# Substitutions in a minibinder against a C39 peptidase domain protein

The target is a bacterial cysteine peptidase family C39 domain-containing protein.

Target sequence: MGIKFIEQYNEKDCGPVCLAMLAKYYNKYISISKLREWSETDKEGTSLYGMVEAGRRIGINLTGVSVNDVNEIDDASLPLIAHIINEKGYYHFLIVEKIKKDKFIIIDPSEGKRKISKNYFETL

Starting binder: MPAWRESPDPNGGEVELNLDASLSEAEQERLIEEAVAQVPRRHRAVVRRILRASARRARRGDPPPRPRILLLASLDDDDAR

Backbone model:
């Protein structure tokens, strides 16, 4: 069963929206408004600490790890939330849902579900 | 506008390790296992693998690539003994 896409309405909400999609995947139904509050999302966006804290409140423990080689990621670690830099140079949150061969299936709150190469993902 | 801001807590939920290149391989391994012990059981294998790969790069003197933070998800039940 895959993750159901939820589109962000505000540029600053990619974090809370990723949390909402992940929560629904685990049969937890929390409003984006509540997740925005618990993650302390504001006009500057959402911090990694805020993401972890909001996750804790909904029973989803988020363990942050810095990865230098995306080939270290395997199916057992998915789905996960990635903190990346988008093409405009802004920090952004998206979900890595699945691995298919040499590609990631990602869900970007601003653009929807995409299949991208691991090489392209490493440029983010 | 950025989608995130720096956490005021330096350890804001991230597994971080200072794998100084001057540390012996044995000391790096000890620090890795201490960090892994704090990780939910579901993710201990993948986190150990990631940290060991980082330690090998540091020992080789490879410049670190741009870091990418991943948030690995586990449910409370996944930590059951």
């Amino acid at each position: 069963m895959g993750i159901k896409f939820i589109e962000q309405y505000n540029e600053k909400d990619c974090g809370p929206v990723c949390l909402a999609m992940l929560a629904k995947y685990y049969n937890k139904y929390i409003s984006i408004s509540k997740l925005r509050e618990w993650s302390e999302t504001d006009k500057e966006g959402t911090s990694l600490y805020g993401m972890v804290e909001a996750g804790r409140r909904i029973g989803i423990n988020l363990t942050g790890v810095s990865v230098n080689d995306v080939n270290e990621i395997d199916d057992a670690s998915l789905p996960l939330i990635a903190h990346i830099i988008n093409e405009k140079g802004y920090y952004h949150f998206l979900i890595v849902e699945k691995i298919k061969k040499d590609k990631f299936i990602i869900i970007d709150p601003s653009e929807g579900k995409r299949k991208i190469s691991k090489n392209y993902f490493e440029t983010l | 506008m950025p989608a995130w801001r720096e956490s005021p807590d330096p350890n804001g939920g991230e597994v971080e390790l200072n794998l100084d290149a001057s540390l012996s391989e044995a000391e790096q391994e000890r620090l890795i296992e201490e960090a892994v012990a704090q990780v939910p059981r579901r993710h201990r294998a993948v986190v150990r693998r990631i940290l060991r790969a980082s330690a090998r790069r540091a020992r080789r003197g490879d410049p670190p690539p741009r870091p990418r933070i991943l948030l690995l998800a586990s449910l409370d039940d996944d930590d059951a003994r």

Every structure and outcome here comes from computation, with nothing measured in the laboratory.

## Round 1: V46Y and R68N

Problem: Binder V46 rests against target S77, while binder R68 touches target F121 and E122 and hydrogen-bonds to the E122 and L124 backbones. What do tyrosine and asparagine change?

Solution: Predicted binding is essentially unchanged, so the starting design remains the current lead. Y46 adds contacts with target E72 and D74, while binder N68 keeps only its backbone bond to target V67. Gain and loss may cancel.

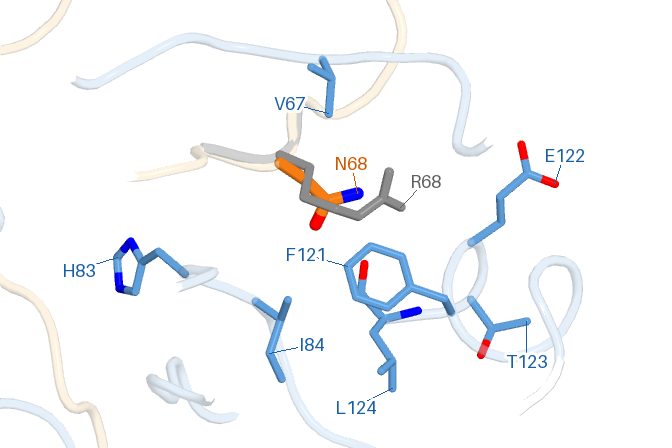
R68N, with the old side chain gray, the new one orange, and target residues including V67, F121 and E122 blue. These views use one predicted model apiece and draw its polar contacts as dashes; the text counts only contacts that most of the models share.

## Round 2: P2Y and I50T

Problem: Binder P2 only grazes the target, whereas I50, in the second helix, meets target V65, V67 and E72. How do these substitutions fare?

Solution: The variant underperforms in silico and is dropped. T50 loses target V67, and the binder's N-terminal loop sheds contacts. Smaller, polar threonine probably suits the valine patch less well, though P2Y may contribute.

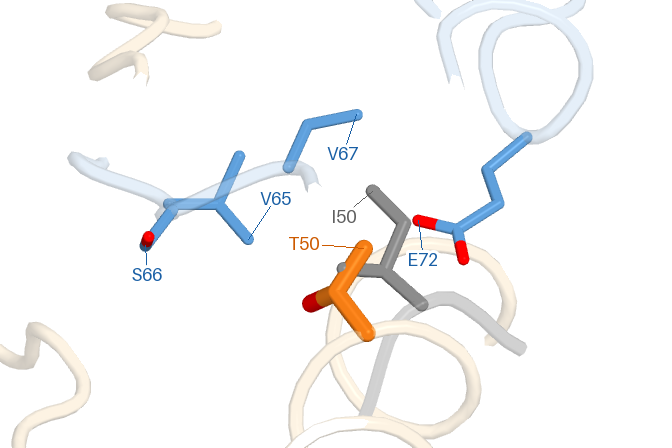
I50T beside target V65, V67 and E72.

## Round 3: G12E, L72R and L75M

Problem: Binder loop residue G12 lies near target Y49. On the binder's strand, L72 contacts target V65 and L80, and L75 contacts target Y26. What follows from changing all three?

Solution: Predicted binding is sharply reduced, and the current lead stays. No reliable pose emerges. Placing arginine's charge against hydrophobic residues is a plausible but untested cause.

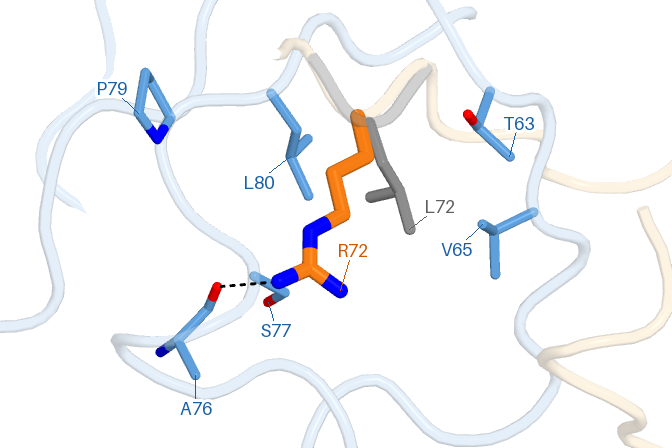
L72R with target V65, S77 and L80.

## Round 4: M1H and R5Q

Problem: Binder M1 is peripheral, but R5 forms a salt bridge with target D42 and touches target G45 and S47. Does replacing them matter?

Solution: The variant scores level with the current lead and is not kept. Neither new residue holds a steady contact, suggesting that the salt bridge contributes little.

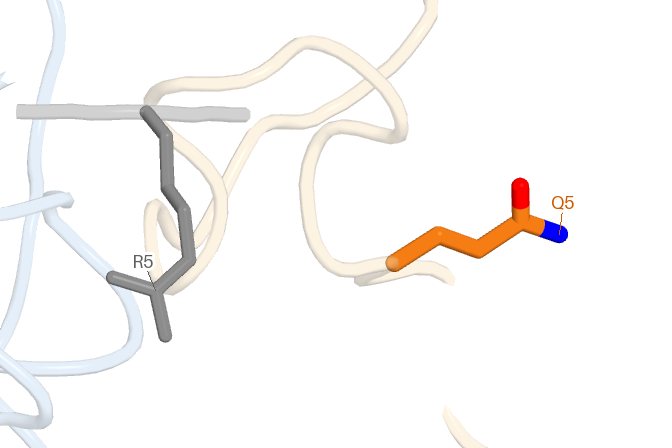
R5Q, with the old binder overlaid on the new pose and no target residue close enough to draw.

## Round 5: D9E and P65R

Problem: Binder D9 brushes target Y49, and P65, in the loop before the strand, leans on target N68. What do longer, charged side chains do?

Solution: This design is predicted to bind more tightly and becomes the current lead. R65 hydrogen-bonds to the backbone of target N68 and forms a salt bridge with target E122. E9 has no stable contact, making arginine the likelier contributor.

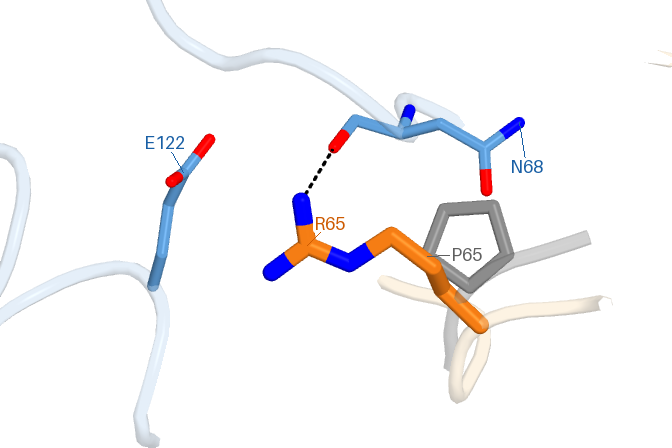
P65R with target N68 and E122.

## Round 6: I69T and D76A

Problem: Binder strand residue I69 sits against target L48 and S66, and D76 hydrogen-bonds to target N61. What happens when both shrink?

Solution: Predicted binding holds steady, and neither substitution is adopted. T69 retains target L48 but loses S66, while binder A76 pairs with the backbone of target G59. Backbone bonding may offset the lost side-chain contacts.

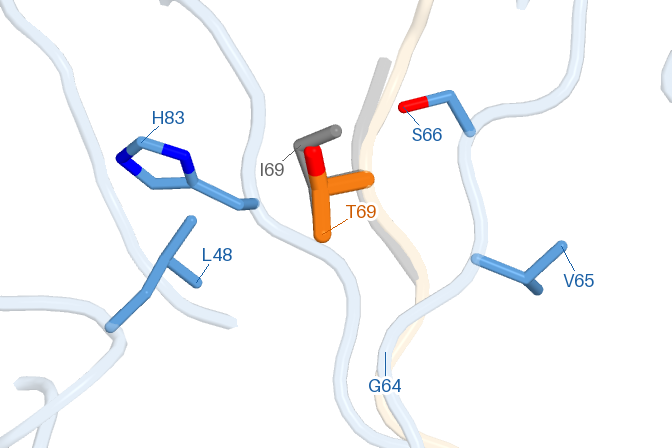
I69T near target L48, S66 and H83.

## Round 7: L70W, L72K and S74T

Problem: Along the binder's strand, L70 nestles among target V67, I73, L80 and A82, L72 meets target V65 and L80, and S74 pairs with target N61. How does the strand take these substitutions?

Solution: The variant scores far below the current lead and is discarded. Backbone pairing survives and W70 adds target V70, but K72 leaves the hydrophobic residues for target A76 and S77. Together with round 3, this suggests that position 72 disfavors positive charge, although tryptophan's bulk could also matter.

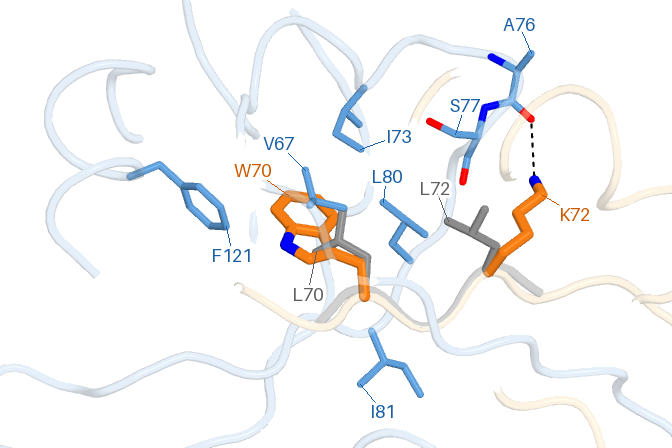
L70W and L72K among target V67, I73, S77 and L80.

## Round 8: R68F, L70V and D76A

Problem: Binder R68 reaches target F121, E122 and L124, L70 occupies the patch around target V67 and I73, and D76 bonds to target N61. What does this combination do?

Solution: It outperforms the current lead in silico, and all three substitutions carry forward. F68 contacts target V67, V70, I73 and F121, binder V70 keeps target V67 and L80, and binder A76 pairs with target G59. The ring plausibly covers hydrophobic surface that the smaller valine vacates, but no substitution is tested alone.

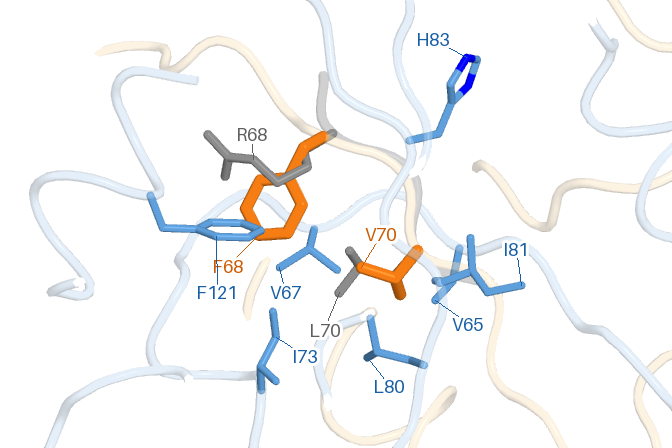
R68F and L70V against target V67, I73, L80 and F121.

## Round 9: R42S and P67S

Problem: Binder helix residue R42 now lacks a steady contact, and P67, just before the strand, skims target S66, V67 and N68. What do two serines bring?

Solution: The result is a better predicted binder and the new current lead. S42 stays free, S67 settles against target N68, and binder R65 gains a salt bridge with target D69. Removing proline may let the loop fit more closely, though R42S could share the credit.

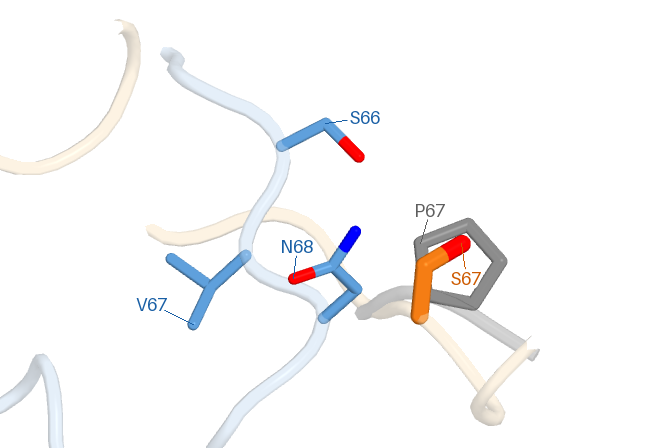
P67S beside target S66, V67 and N68.

## Round 10: E6A and I69T

Problem: Binder E6 has no lasting contact, and I69 still touches target L48 and S66. How do alanine and threonine compare?

Solution: Predicted binding is about the same, so the current lead stands. T69 contacts target L48 and G64 and retains its backbone bond to target H83. Threonine, β-branched like isoleucine, probably preserves the strand.

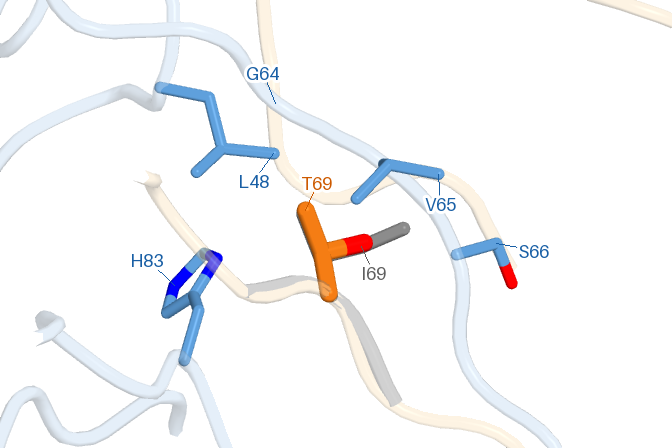
I69T with target L48, G64 and H83.

## Round 11: P8V, P10T and S54F

Problem: Binder loop prolines P8 and P10 have no steady partners, and helix residue S54 grazes target S66 and N68. What comes of replacing them?

Solution: The variant ties in silico and is set aside. F54 lies against target N68, and binder E9 replaces G13 and V15 in pairing with target G64. The loop seems to trade one arrangement for a comparable one.

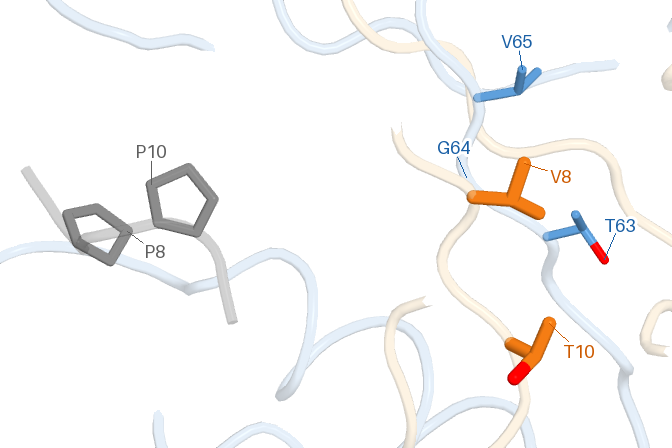
P8V and P10T near target T63, G64 and V65, with the old binder overlaid on the new pose.

## Round 12: P8V and P10T

Problem: What if the same two unengaged binder prolines change without S54F?

Solution: Again predicted binding is unchanged, as is the current lead. Binder G13 and V15 release target G64, while S7 pairs with target S66. The loop apparently has several similarly favorable placements.

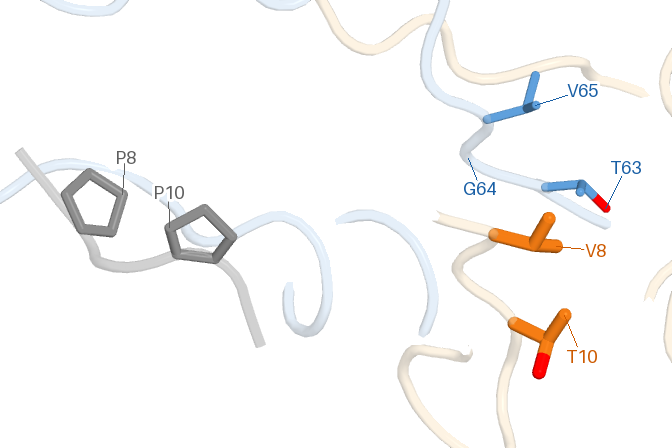
P8V and P10T by target T63, G64 and V65, with the old binder superimposed on the new pose.

## Round 13: V46W, R57L and S74L

Problem: In the binder's second helix, V46 contacts target A76 and S77, and R57 brushes target N68. Strand residue S74 pairs with target N61. How do these hydrophobic replacements fare?

Solution: The design is predicted to bind much more weakly and is rejected. W46 keeps only target S77, L57 remains marginal and L74 stays paired, while binder G13, P40 and S67 lose contacts. Tryptophan may crowd the helix, yet tyrosine is tolerated there in round 1, so the cause remains unclear.

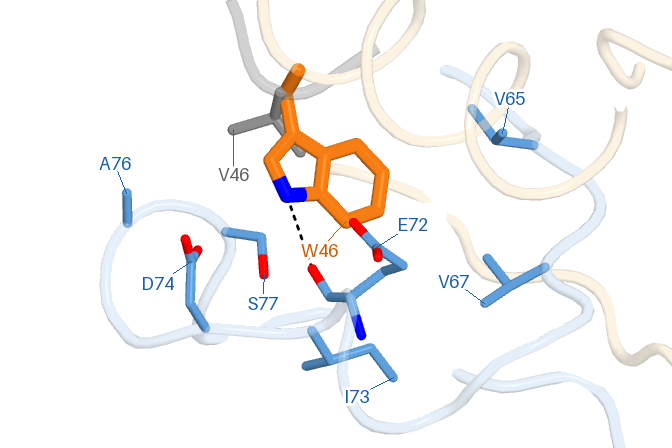
V46W near target E72, A76 and S77.

## Round 14: M1L and P8V

Problem: Neither binder M1 nor P8 touches the target consistently. Do leucine and valine make a difference?

Solution: The variant scores alongside the current lead, which is retained. Both positions remain unengaged, which probably explains the tie.

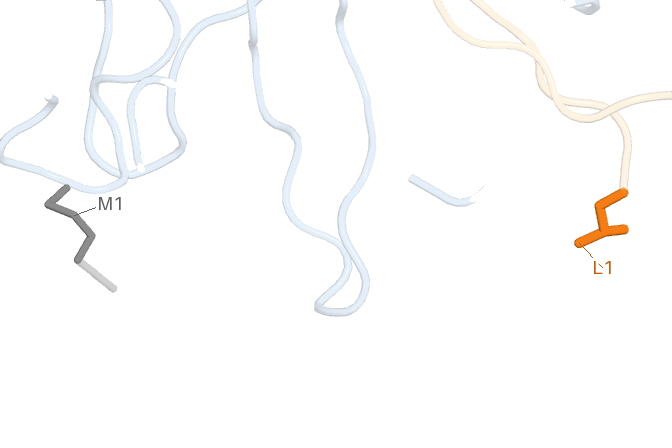
M1L, with the old binder overlaid on the new pose and no target residue within drawing range.

## Round 15: A3L and G13D

Problem: Binder A3 now has no stable partner, while G13 pairs with the backbone of target G64. What do larger residues do here?

Solution: Predicted binding hardly moves, and neither is kept. L3 grazes the target, and D13 adds target V52 while preserving the backbone bond, which apparently does not require glycine.

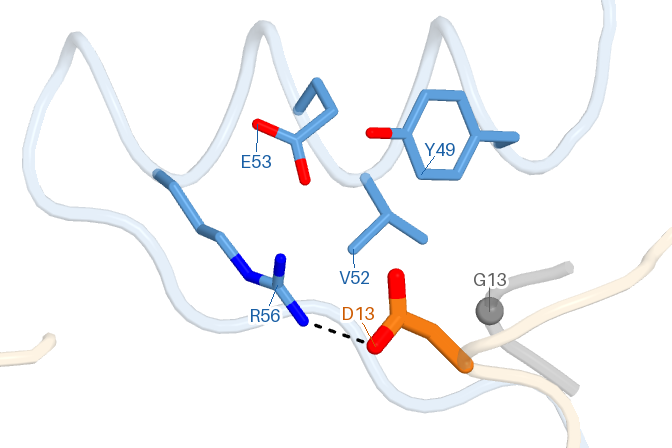
G13D near target Y49, V52 and R56.

## Round 16: F68L and L75N

Problem: Binder F68 covers target V67, V70, I73 and F121, and L75 rests on target Y26. What happens when both ends of the strand change?

Solution: The two designs perform alike in silico, so the current lead stays. L68 contacts target I84 and F121, while N75 keeps target Y26 and hydrogen-bonds to target K28. These contacts may compensate for losing the ring.

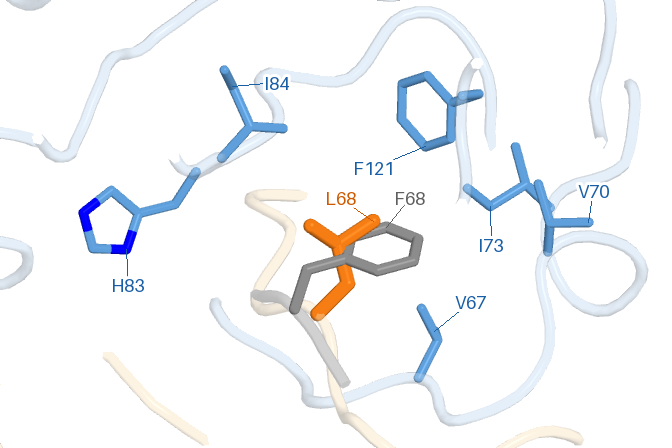
F68L among target V67, I73, I84 and F121.

## Round 17: A3E and L71F

Problem: Binder A3 is unengaged, whereas mid-strand L71 meets target L48, M51 and I81. What do glutamate and phenylalanine offer?

Solution: The variant is a comparable predicted binder and is not adopted. E3 stays free, and F71 adds target V52, L62 and G64, but binder L72 loses target V65. The ring seems to fit without net benefit.

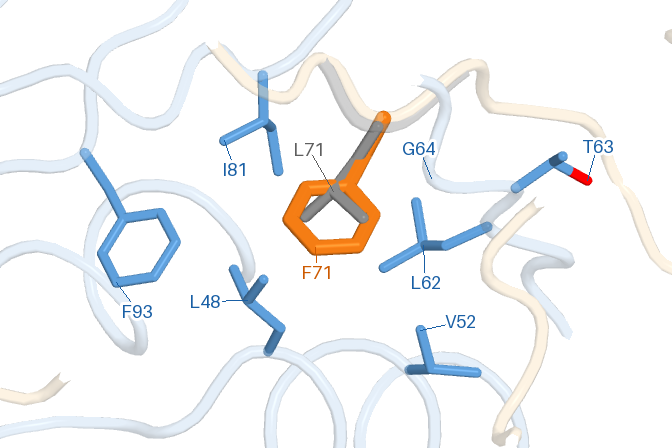
L71F among target L48, V52, L62 and I81.

## The final design and what the predictions favor

The best design comes from round 9. It carries D9E, R42S, P65R, P67S, R68F, L70V and D76A, and its predicted binding is greatly improved over the start.

Final binder: MPAWRESPEPNGGEVELNLDASLSEAEQERLIEEAVAQVPRSHRAVVRRILRASARRARRGDPPRRSFIVLLASLADDDAR

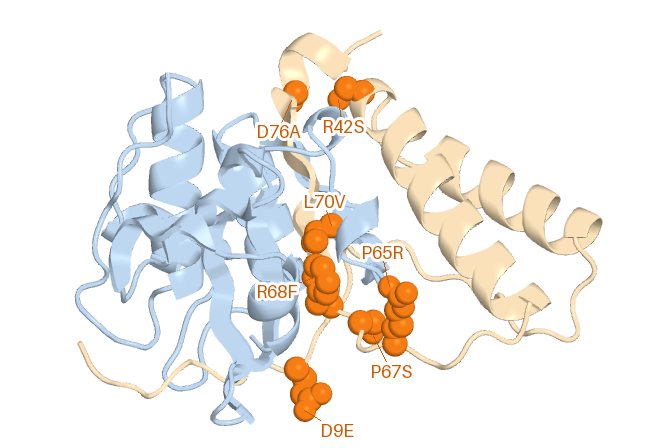
The final complex, with the target pale blue, the binder pale orange and side chains that differ from the start as orange spheres.

The predictions favor a binder strand, residues 68 to 75, that pairs with the target backbone at N61, T63, V65 and V67 on one edge and I81 and H83 on the other. Its main side chains are hydrophobic: binder F68, V70 and L72 cover the surface around target V65, V67, L80 and F121, while I69 and L71 face target L48. Leucine at 68, threonine at 69 and phenylalanine at 71 appear tolerated.

Around the strand, the favored designs put binder R65 and S67 near target N68, hydrophobic I50 on target V65 and V67, and R49 beside acidic target E72 and D74. The binder's N-terminal loop accepts many substitutions. The predictions argue against positive charge at 72 and threonine at 50, and suggest caution with tryptophan at 46 or 70 and larger residues at 74, although each is tested only alongside other changes.